The target is a thioredoxin-dependent peroxiredoxin from bacteria, possibly a single domain of it; peroxiredoxins are enzymes that use a reactive cysteine to break down peroxides.

Target sequence: MNSETIRGIIIGKPAPAFTLQDNSGNFFNFLESIKVSPAILVFYLGDFTPVCTKQLCDYRDHIEQFHNLGMQLFGISKNDRASHKKFAEEHRFPFPLLTDPNNKVAKQYGCSSLFMLGNISRAVFIVNTKGIILYRYIEPTIITRRTSNDLVKVVHQLRENKLI

The binder is an 85-residue minibinder, a small bundle of four helices.

Starting design: PDYLKILRNLKENVTDAEAGFKELRRLLEQMREKYGESEKFLNFLDYFEENYDNYASSEEALDALQIILYIQIDVIKKIEAEMNQ

Predicted structure:
């Protein structure tokens, strides 16, 4: 554990509630959606940016691992619905992209300090079916990202400890 | 000069990270004349200079430059909105 410390696992706090529109035009009510399974929330800077695209494509390519672990996944950025729709169609993302106007939800989750001036740090949260944040990782640089392997390890650790 | 157009052209056309970082640095110095009293601009400039070596020497330098240009375009848009209020 210490030689492979999983940064981001925390003793839980309630996840801020929100309702956002997804790339298909449906409204995503976070608290209702997580009742059926835990969620991975992926806050990213913007559609079509290089590191964000690589990150989301990696999650797309490994989506069955997340589903087999009982996890649902959502991407969140300030881009409008039209941008999200195009981004998801071009990359065939199998998960919803949620529009967060002015990064309001990202700021409530504490993602805004690295980039000042309204931009956010790339971040990942894992929230259980009771709406409790169990994992929080905010990237210290604009070029780093959590890989699918990083997140699968975290989910296994959470399951081993019966936190999800 | 229309700095938003210049920044967008740089972002669209850059293929050499080292040259791109140097060009952005030169451009930011020029932009001080127009934006040098904006706290938003000065904060971005401090961020850029503090991180220049880390990003410009990185194996991901071109990706870093693309993200930095994305952020700078957003910063200039906000500054322009404030100037026109």
């Amino acid at each position: 554990m210490n030689s492979e410390t999983i940064r981001g696992i925390i003793i839980g706090k309630p996840a801020p509630a929100f309702t956002l529109q997804d790339n298909s035009g449906n409204f995503f009510n976070f608290l209702e959606s997580i009742k059926v399974s835990p969620a991975i929330l992926v806050f990213y800077l913007g559609d079509f940016t290089p590191v964000c695209t690589k990150q989301l494509c990696d999650y797309r390519d490994h989506i069955e691992q997340f589903h087999n672990l009982g996890m649902q996944l959502f991407g969140i950025s300030k881009n409008d619905r039209a941008s999200h729709k195009k981004f998801a169609e071009e990359h065939r993302f199998p998960f919803p992209l949620l529009t967060d106007p002015n990064n309001k939800v990202a700021k409530q989750y504490g993602c805004s300090s690295l980039f000042m001036l309204g931009n956010i740090s790339r971040a990942v949260f894992i929230v259980n079916t009771k709406g409790i944040i169990l994992y929080r990782y905010i990237e210290p640089t604009i070029i780093t990202r959590r890989t699918s392997n990083d997140l699968v390890k975290v989910v296994h650790q959470l399951r081993e400890n019966k936190l999800i | 000069p229309d700095y938003l157009k210049i920044l967008r052209n740089l972002k669209e056309n850059v293929t050499d990270a080292e040259a791109g970082f140097k060009e952005l640095r030169r451009l930011l110095e020029q932009m001080r004349e127009k934006y040098g009293e904006s706290e938003k601009f000065l904060n971005f400039l401090d961020y850029f200079e503090e991180n220049y070596d880390n990003y410009a020497s990185s194996e991901e330098a071109l990706d870093a430059l693309q993200i930095i240009l994305y952020i700078q375009i957003d910063v200039i848009k906000k500054i322009e909105a404030e100037m026109n209020q």

The third and fourth helices do the touching; the first two lie behind them, away from the target. On the third helix, the binder's K40 rests on the target's L117, while Y55 covers T141, I142 and I143 and hydrogen-bonds through its side chain to the backbone of I142. On the fourth, E60 sits against I143, D63 and Q66 against P50, and I67 in a pocket of P50, V51 and I142, with I68 also on I142. Further along, Y70 meets L45 and T49 and hydrogen-bonds to the backbone of L45, and I71 touches L45 and N119. D74 forms a salt bridge with the target's K78 and a hydrogen bond to N119, V75 sits on L117, and the binder's own K78 hydrogen-bonds to the backbone of L117. So the site is largely greasy, with a few polar anchors.

All structures and binding effects described here are computed predictions; none has been measured.

Step 1 combines K40Y on the third helix with E60Q and A64D on the fourth. It comes out far behind the starting design in the prediction, so the starting design remains the running best. Before the change, K40 touches L117, E60 touches I143, and A64 only grazes I142 and I143. The model of the variant is too uncertain to show what replaces those contacts. One plausible factor is A64D, which puts a charge beside two greasy isoleucines, but the three substitutions cannot be separated.

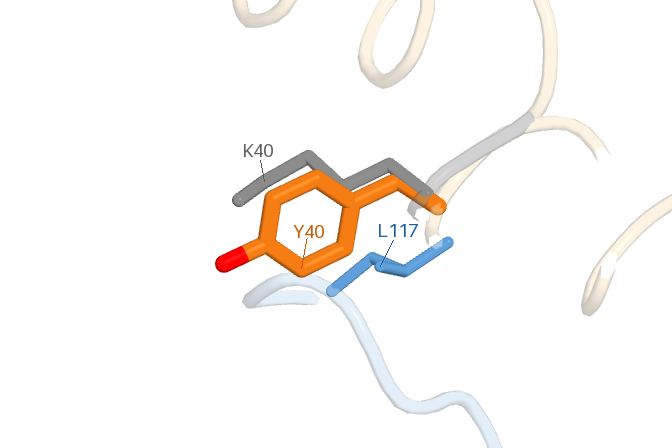
K40Y laid onto the earlier design's pose, with the old side chain in gray, the new one in orange and the target's L117 in blue. Only one of the repeated predictions is pictured each time, with dashes for its possible hydrogen bonds; the text goes by what most predictions agree on, which may be fewer bonds.

Step 2 again starts from the starting design and makes Y55I, E60L and K78L. Predicted affinity is lower, and the running best stands. Y55 had covered T141, I142 and I143 and held the backbone of I142; I55 only grazes I142. L60 still rests on I143, as E60 did. L78 loses the hydrogen bond to the backbone of L117 and just brushes G118. The likely cost is polar: isoleucine and leucine side chains cannot form the hydrogen bonds that tyrosine and lysine made here.

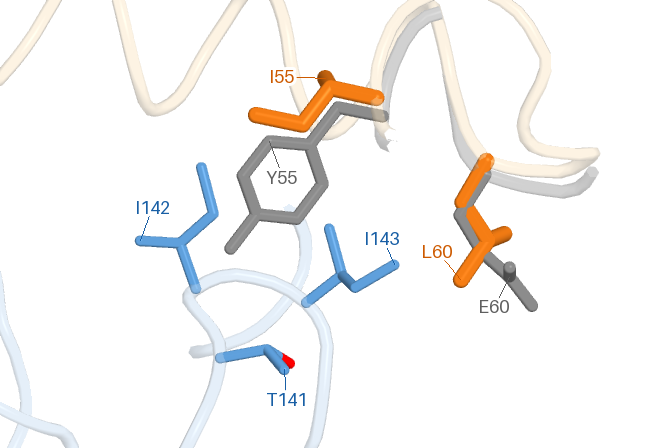
Y55I and E60L beside the target's T141, I142 and I143.

Step 3 places I68V, D74Q and V75T along the fourth helix of the same running best. The modelled interface deteriorates badly, and the substitutions are dropped. I68 had sat on I142, V75 on L117, and D74 had paired with the target's K78 and hydrogen-bonded to N119. The new pose is not reliable enough to read contacts from. Glutamine is neutral, so D74Q cannot keep the salt bridge, which may be part of the loss.

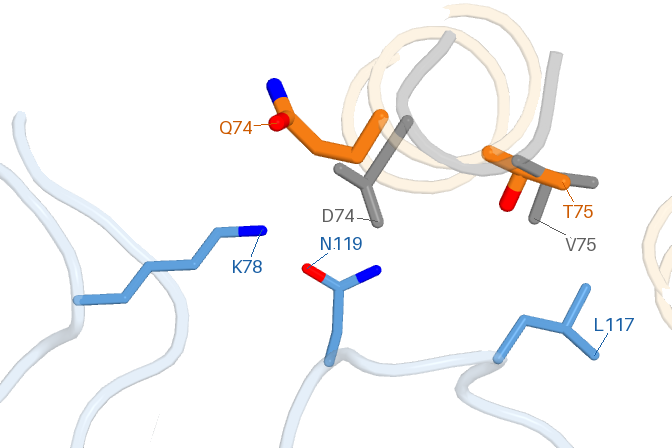
D74Q and V75T near the target's K78, L117 and N119.

Step 4 tests K40V and F44M on the third helix together with I67W on the fourth. This trio is predicted to bind much more weakly than the running best, which is unchanged. K40 had rested on L117 and F44 had grazed it, while I67 had filled the space between P50, V51 and I142. The variant's placement is uncertain, so its contacts say little. Tryptophan is much larger than isoleucine and may not fit where I67 sat, though the other two substitutions could matter as well.

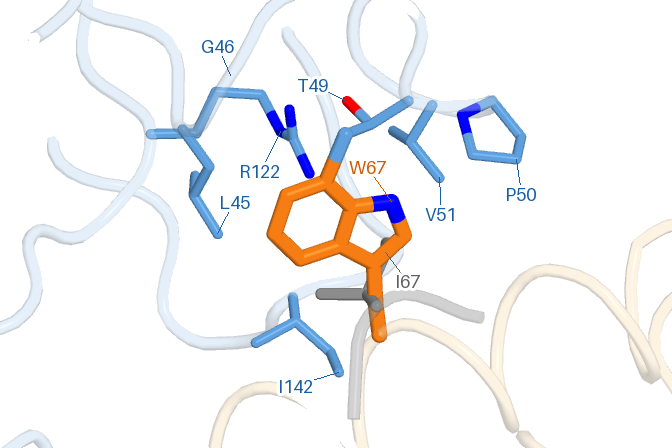
I67W among the target's L45, G46, T49, P50, V51, R122 and I142.

Step 5 brings together F44L, E60L and D74M. Predicted binding is strongly reduced, and the starting design is still the one to beat. L44 has no steady contact with the target, whereas F44 had at least grazed L117. L60 keeps its place on I143. M74 only brushes the target's K78, and the salt bridge and the hydrogen bond to N119 are gone. Two more hydrogen bonds vanish at unaltered binder positions: Y70 to the backbone of L45, and K78 to the backbone of L117. Methionine has no charge to offer a lysine, which probably accounts for some of the drop.

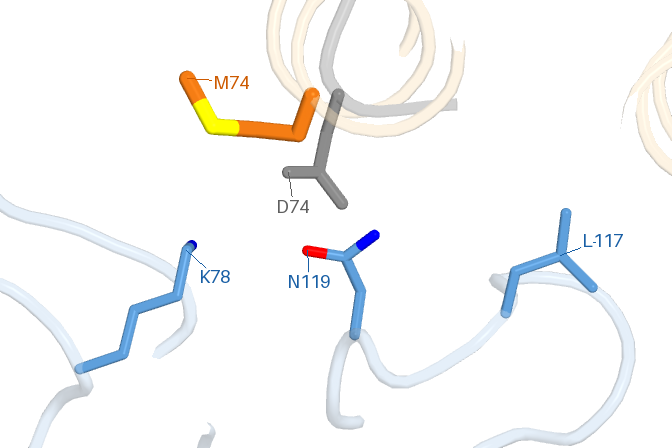
D74M beside the target's K78, L117 and N119.

Step 6 changes three neighbours on the fourth helix: I68M, Y70D and I71W. The prediction puts the result far behind the running best, and none is kept. I68 had met I142, I71 had met L45 and N119, and Y70 had both covered L45 and T49 and hydrogen-bonded to the backbone of L45. No trustworthy pose emerges for the variant. Y70D swaps a broad aromatic ring for a small charged group, a poor match for L45, but its share of the loss cannot be isolated.

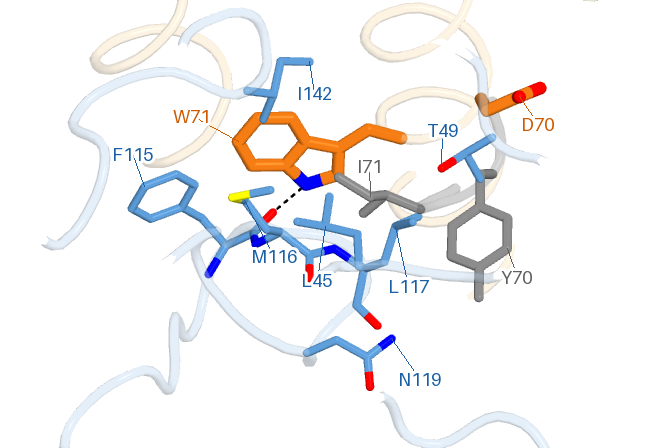
Y70D and I71W near the target's L45, T49, F115, M116, L117, N119 and I142.

Step 7 joins K40E on the third helix to D63K and D74F on the fourth. Predicted affinity is much lower, and the running best does not move. K40 had touched L117, D63 had touched P50, and D74 had carried the salt bridge to the target's K78 and the hydrogen bond to N119. The variant's pose is again too doubtful to compare in detail. Phenylalanine, like the glutamine and methionine tried before it, cannot supply the negative charge that K78 pairs with.

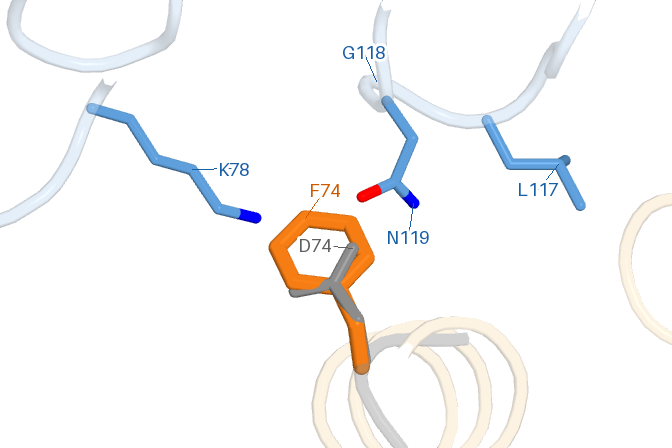
D74F laid onto the earlier design's pose, near the target's K78, L117, G118 and N119.

Step 8 makes Q30E on the second helix, N43R on the third and E60D on the fourth. It comes out ahead in the prediction, so all three are carried forward into a new running best. N43 had no steady contact, while R43 now lies against L117. D60 stays on I143, as E60 did, and position 30 touches nothing before or after. The added contact from R43 may help, but the gain belongs to the set.

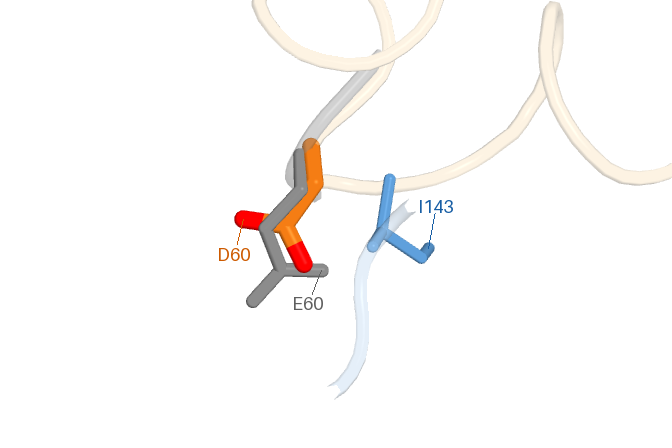
E60D beside the target's I143.

Step 9 starts from that new running best, in which F44 now rests on L117 and D63 forms a salt bridge with the target's K54. The substitutions are F44L, D63A and I71T. Predicted binding is reduced, so they are set aside. L44 loses its hold on L117. A63 still touches P50 but gives up the salt bridge, since alanine carries no charge. T71 leaves L45 and touches M116 and N119 instead. The lost charge pair and the lost aromatic contact both plausibly contribute.

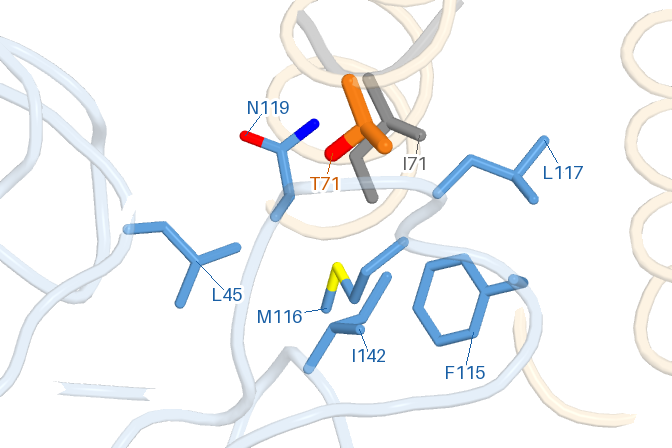
I71T near the target's L45, F115, M116, L117, N119 and I142.

Step 10 works at two of the same positions and adds a third: F44P, D63L and A64S. The modelled interface is far worse than the running best, which stays in place. F44 had sat on L117, D63 had touched P50 and paired with K54, and A64 had barely reached I142 and I143. The variant has no dependable pose. Proline tends to disrupt a helix, and F44 lies within one, so F44P may well harm the fold as well as the contact.

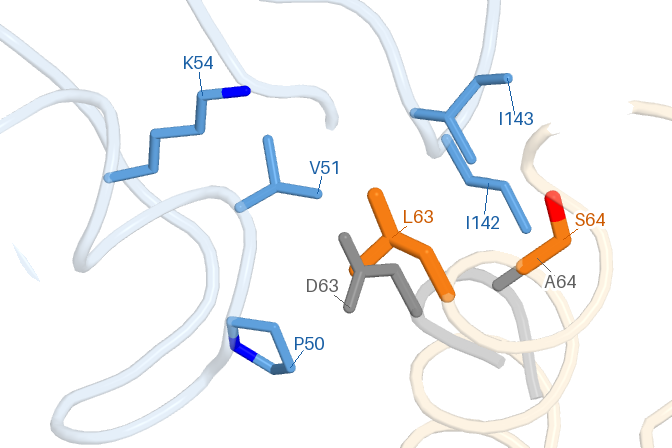
D63L and A64S near the target's P50, V51, K54, I142 and I143.

Step 11 shortens two acids, with E29D on the second helix and E37D in a loop. Predicted binding is essentially unchanged, and the running best is kept as it was. Neither position has a steady contact with the target before or after, and both keep their negative charge, so a flat result is unsurprising.

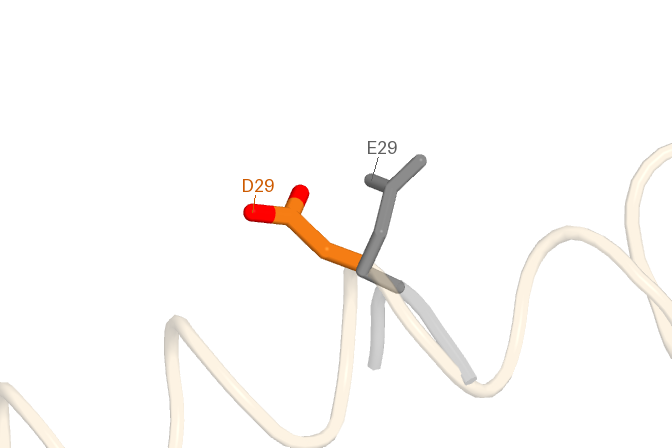
E29D, with no target residue close enough to be drawn.

Step 12 pairs L10M on the first helix with N54R on the third. This variant is predicted to bind more tightly and becomes the running best. M10 touches nothing on the target, as L10 did not, and R54 only grazes T141. Elsewhere, K40 returns to L117 and I71 reaches M116, while F44 lets go of L117. These shifts are mixed, and the contacts do not clearly explain the improvement.

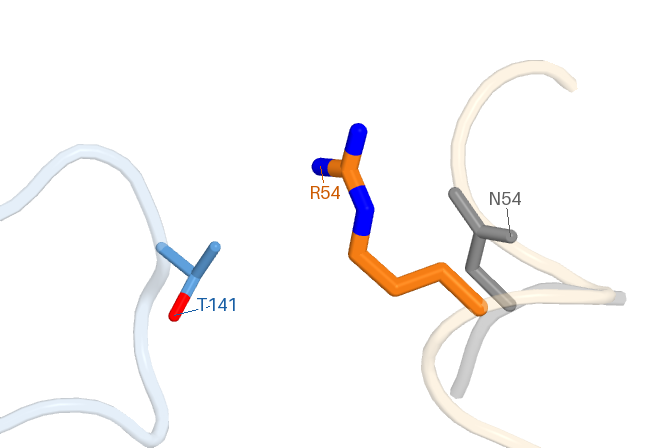
N54R beside the target's T141.

Step 13 applies Y55I, D60E and I71V to the new running best. It falls far behind in the prediction, and the running best holds. I55 keeps I142 but loses T141, I143 and the hydrogen bond to the backbone of I142. E60 still meets I143 and V71 still meets M116, while Y70 gains L45. The clearest loss is at position 55, where isoleucine offers neither the ring nor the hydroxyl of tyrosine.

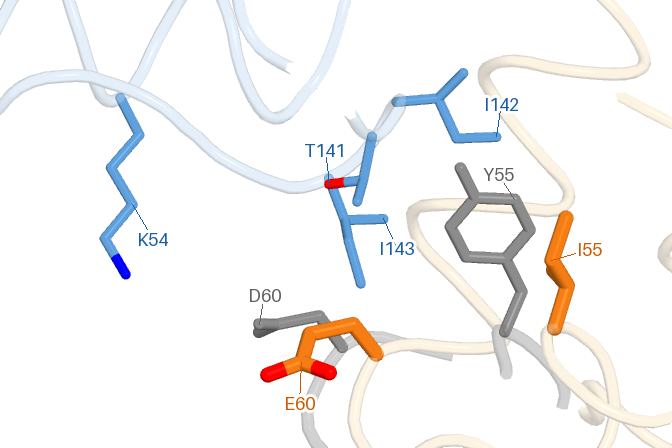
Y55I and D60E near the target's K54, T141, I142 and I143.

Step 14 makes Y47F and N51Q on the third helix and Q72G on the fourth. Predicted affinity is higher, and the trio is carried forward. Y47 had touched F115 alone; F47 covers F115, L117 and I142. Q51 now reaches I142, where N51 had no steady contact, and position 72 stays clear of the target. F44 regains L117 and Y70 regains L45, but K40 leaves L117, and Y55 gives up T141 and its hydrogen bond to the backbone of I142. Losing the polar hydroxyl probably suits F47 to its greasy neighbours, though the three substitutions were only tried together.

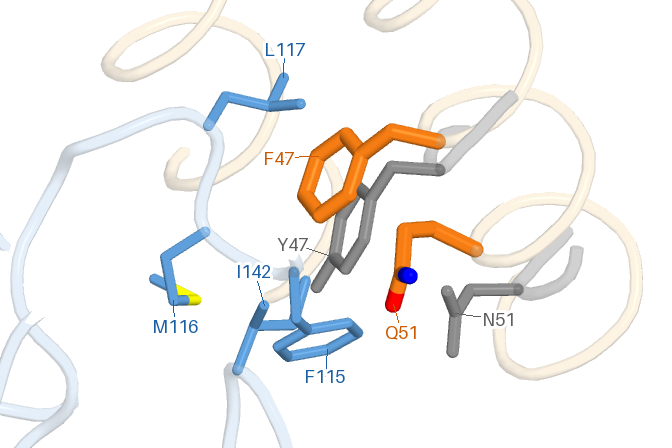
Y47F and N51Q near the target's F115, M116, L117 and I142.

Step 15 tries E12K on the first helix, E29D on the second and L45V on the third. The prediction barely distinguishes it from the running best, which is retained. None of the three binder positions has a steady contact with the target, in either version. Even the charge reversal at position 12 leaves no visible mark, plausibly because it lies away from the interface.

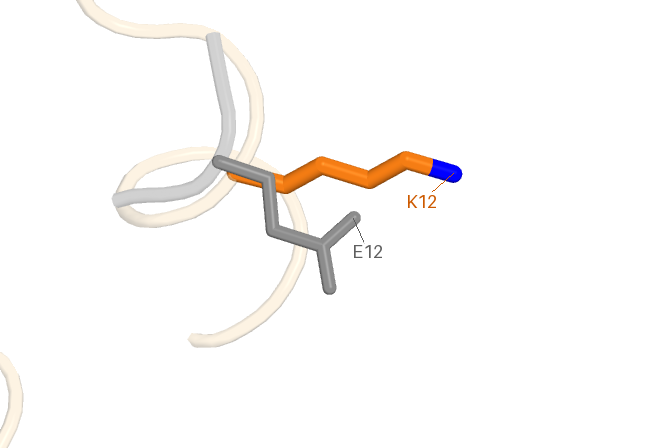
E12K, with no target residue close enough to be drawn.

Step 16 combines E37D in the loop with D53L on the third helix. Predicted binding comes out level with the running best, so neither is adopted. Both positions lack steady target contacts before and after, which fits the absence of any clear effect.

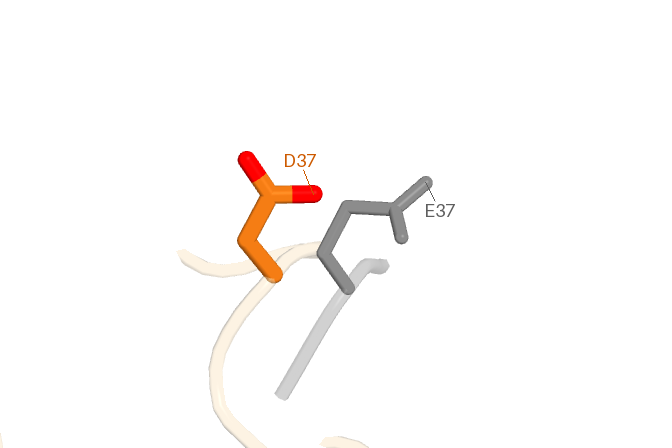
E37D, with no target residue close enough to be drawn.

The overall best is therefore the design from step 14, which carries Q30E, N43R, E60D, L10M, N54R, Y47F, N51Q and Q72G. It is predicted to bind far more tightly than the starting design, and its modelled interface is confident.

Final design: PDYLKILRNMKENVTDAEAGFKELRRLLEEMREKYGESEKFLRFLDFFEEQYDRYASSEDALDALQIILYIGIDVIKKIEAEMNQ

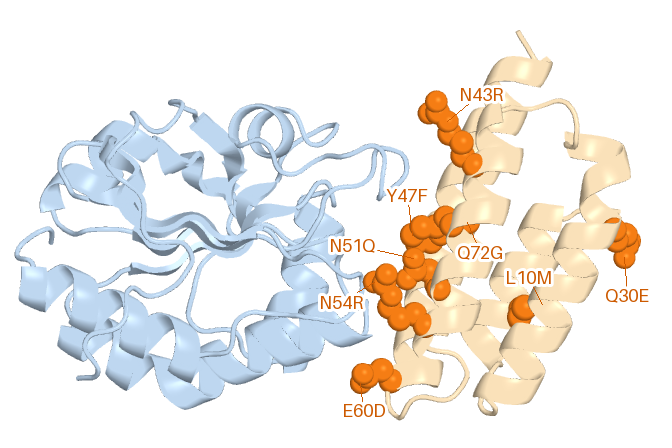
The whole final complex, with the target in pale blue, the binder in pale orange, and the side chains that differ from the start as orange spheres.

What the predictions favor on this target is a greasy contact surface pinned at its edges by charge. On the binder's third helix, F44 and F47 meet the patch around L117, F115 and I142, and Q51 adds to it. Leucine, methionine and proline at position 44 all appeared in losing sets, so an aromatic ring looks preferable there. Y55 belongs over I142 and I143: isoleucine lost ground both times, always in company.

On the fourth helix, I67 fills the space by P50, V51 and I142, and Y70 covers L45 and T49; the bulky tryptophan at 67 and the charged aspartate at 70 each came with a large predicted loss. V75 sits on L117, and the one polar swap there, to threonine, was in a losing set too. D74 should stay acidic to pair with the target's K78, since glutamine, methionine and phenylalanine all fared badly in combination. D63 likewise suits the target's K54, and lysine, alanine and leucine did not improve on it. At position 60, aspartate is in the best design, but every residue tried there was tested alongside others, so that preference is tentative.

The things to avoid, then, are removing the acids that face target lysines, putting charge against the greasy patch, and forcing oversized side chains into filled space. Positions away from the interface, such as 12, 29, 37, 45 and 53, look tolerant of the changes tried, and are predicted to offer little gain.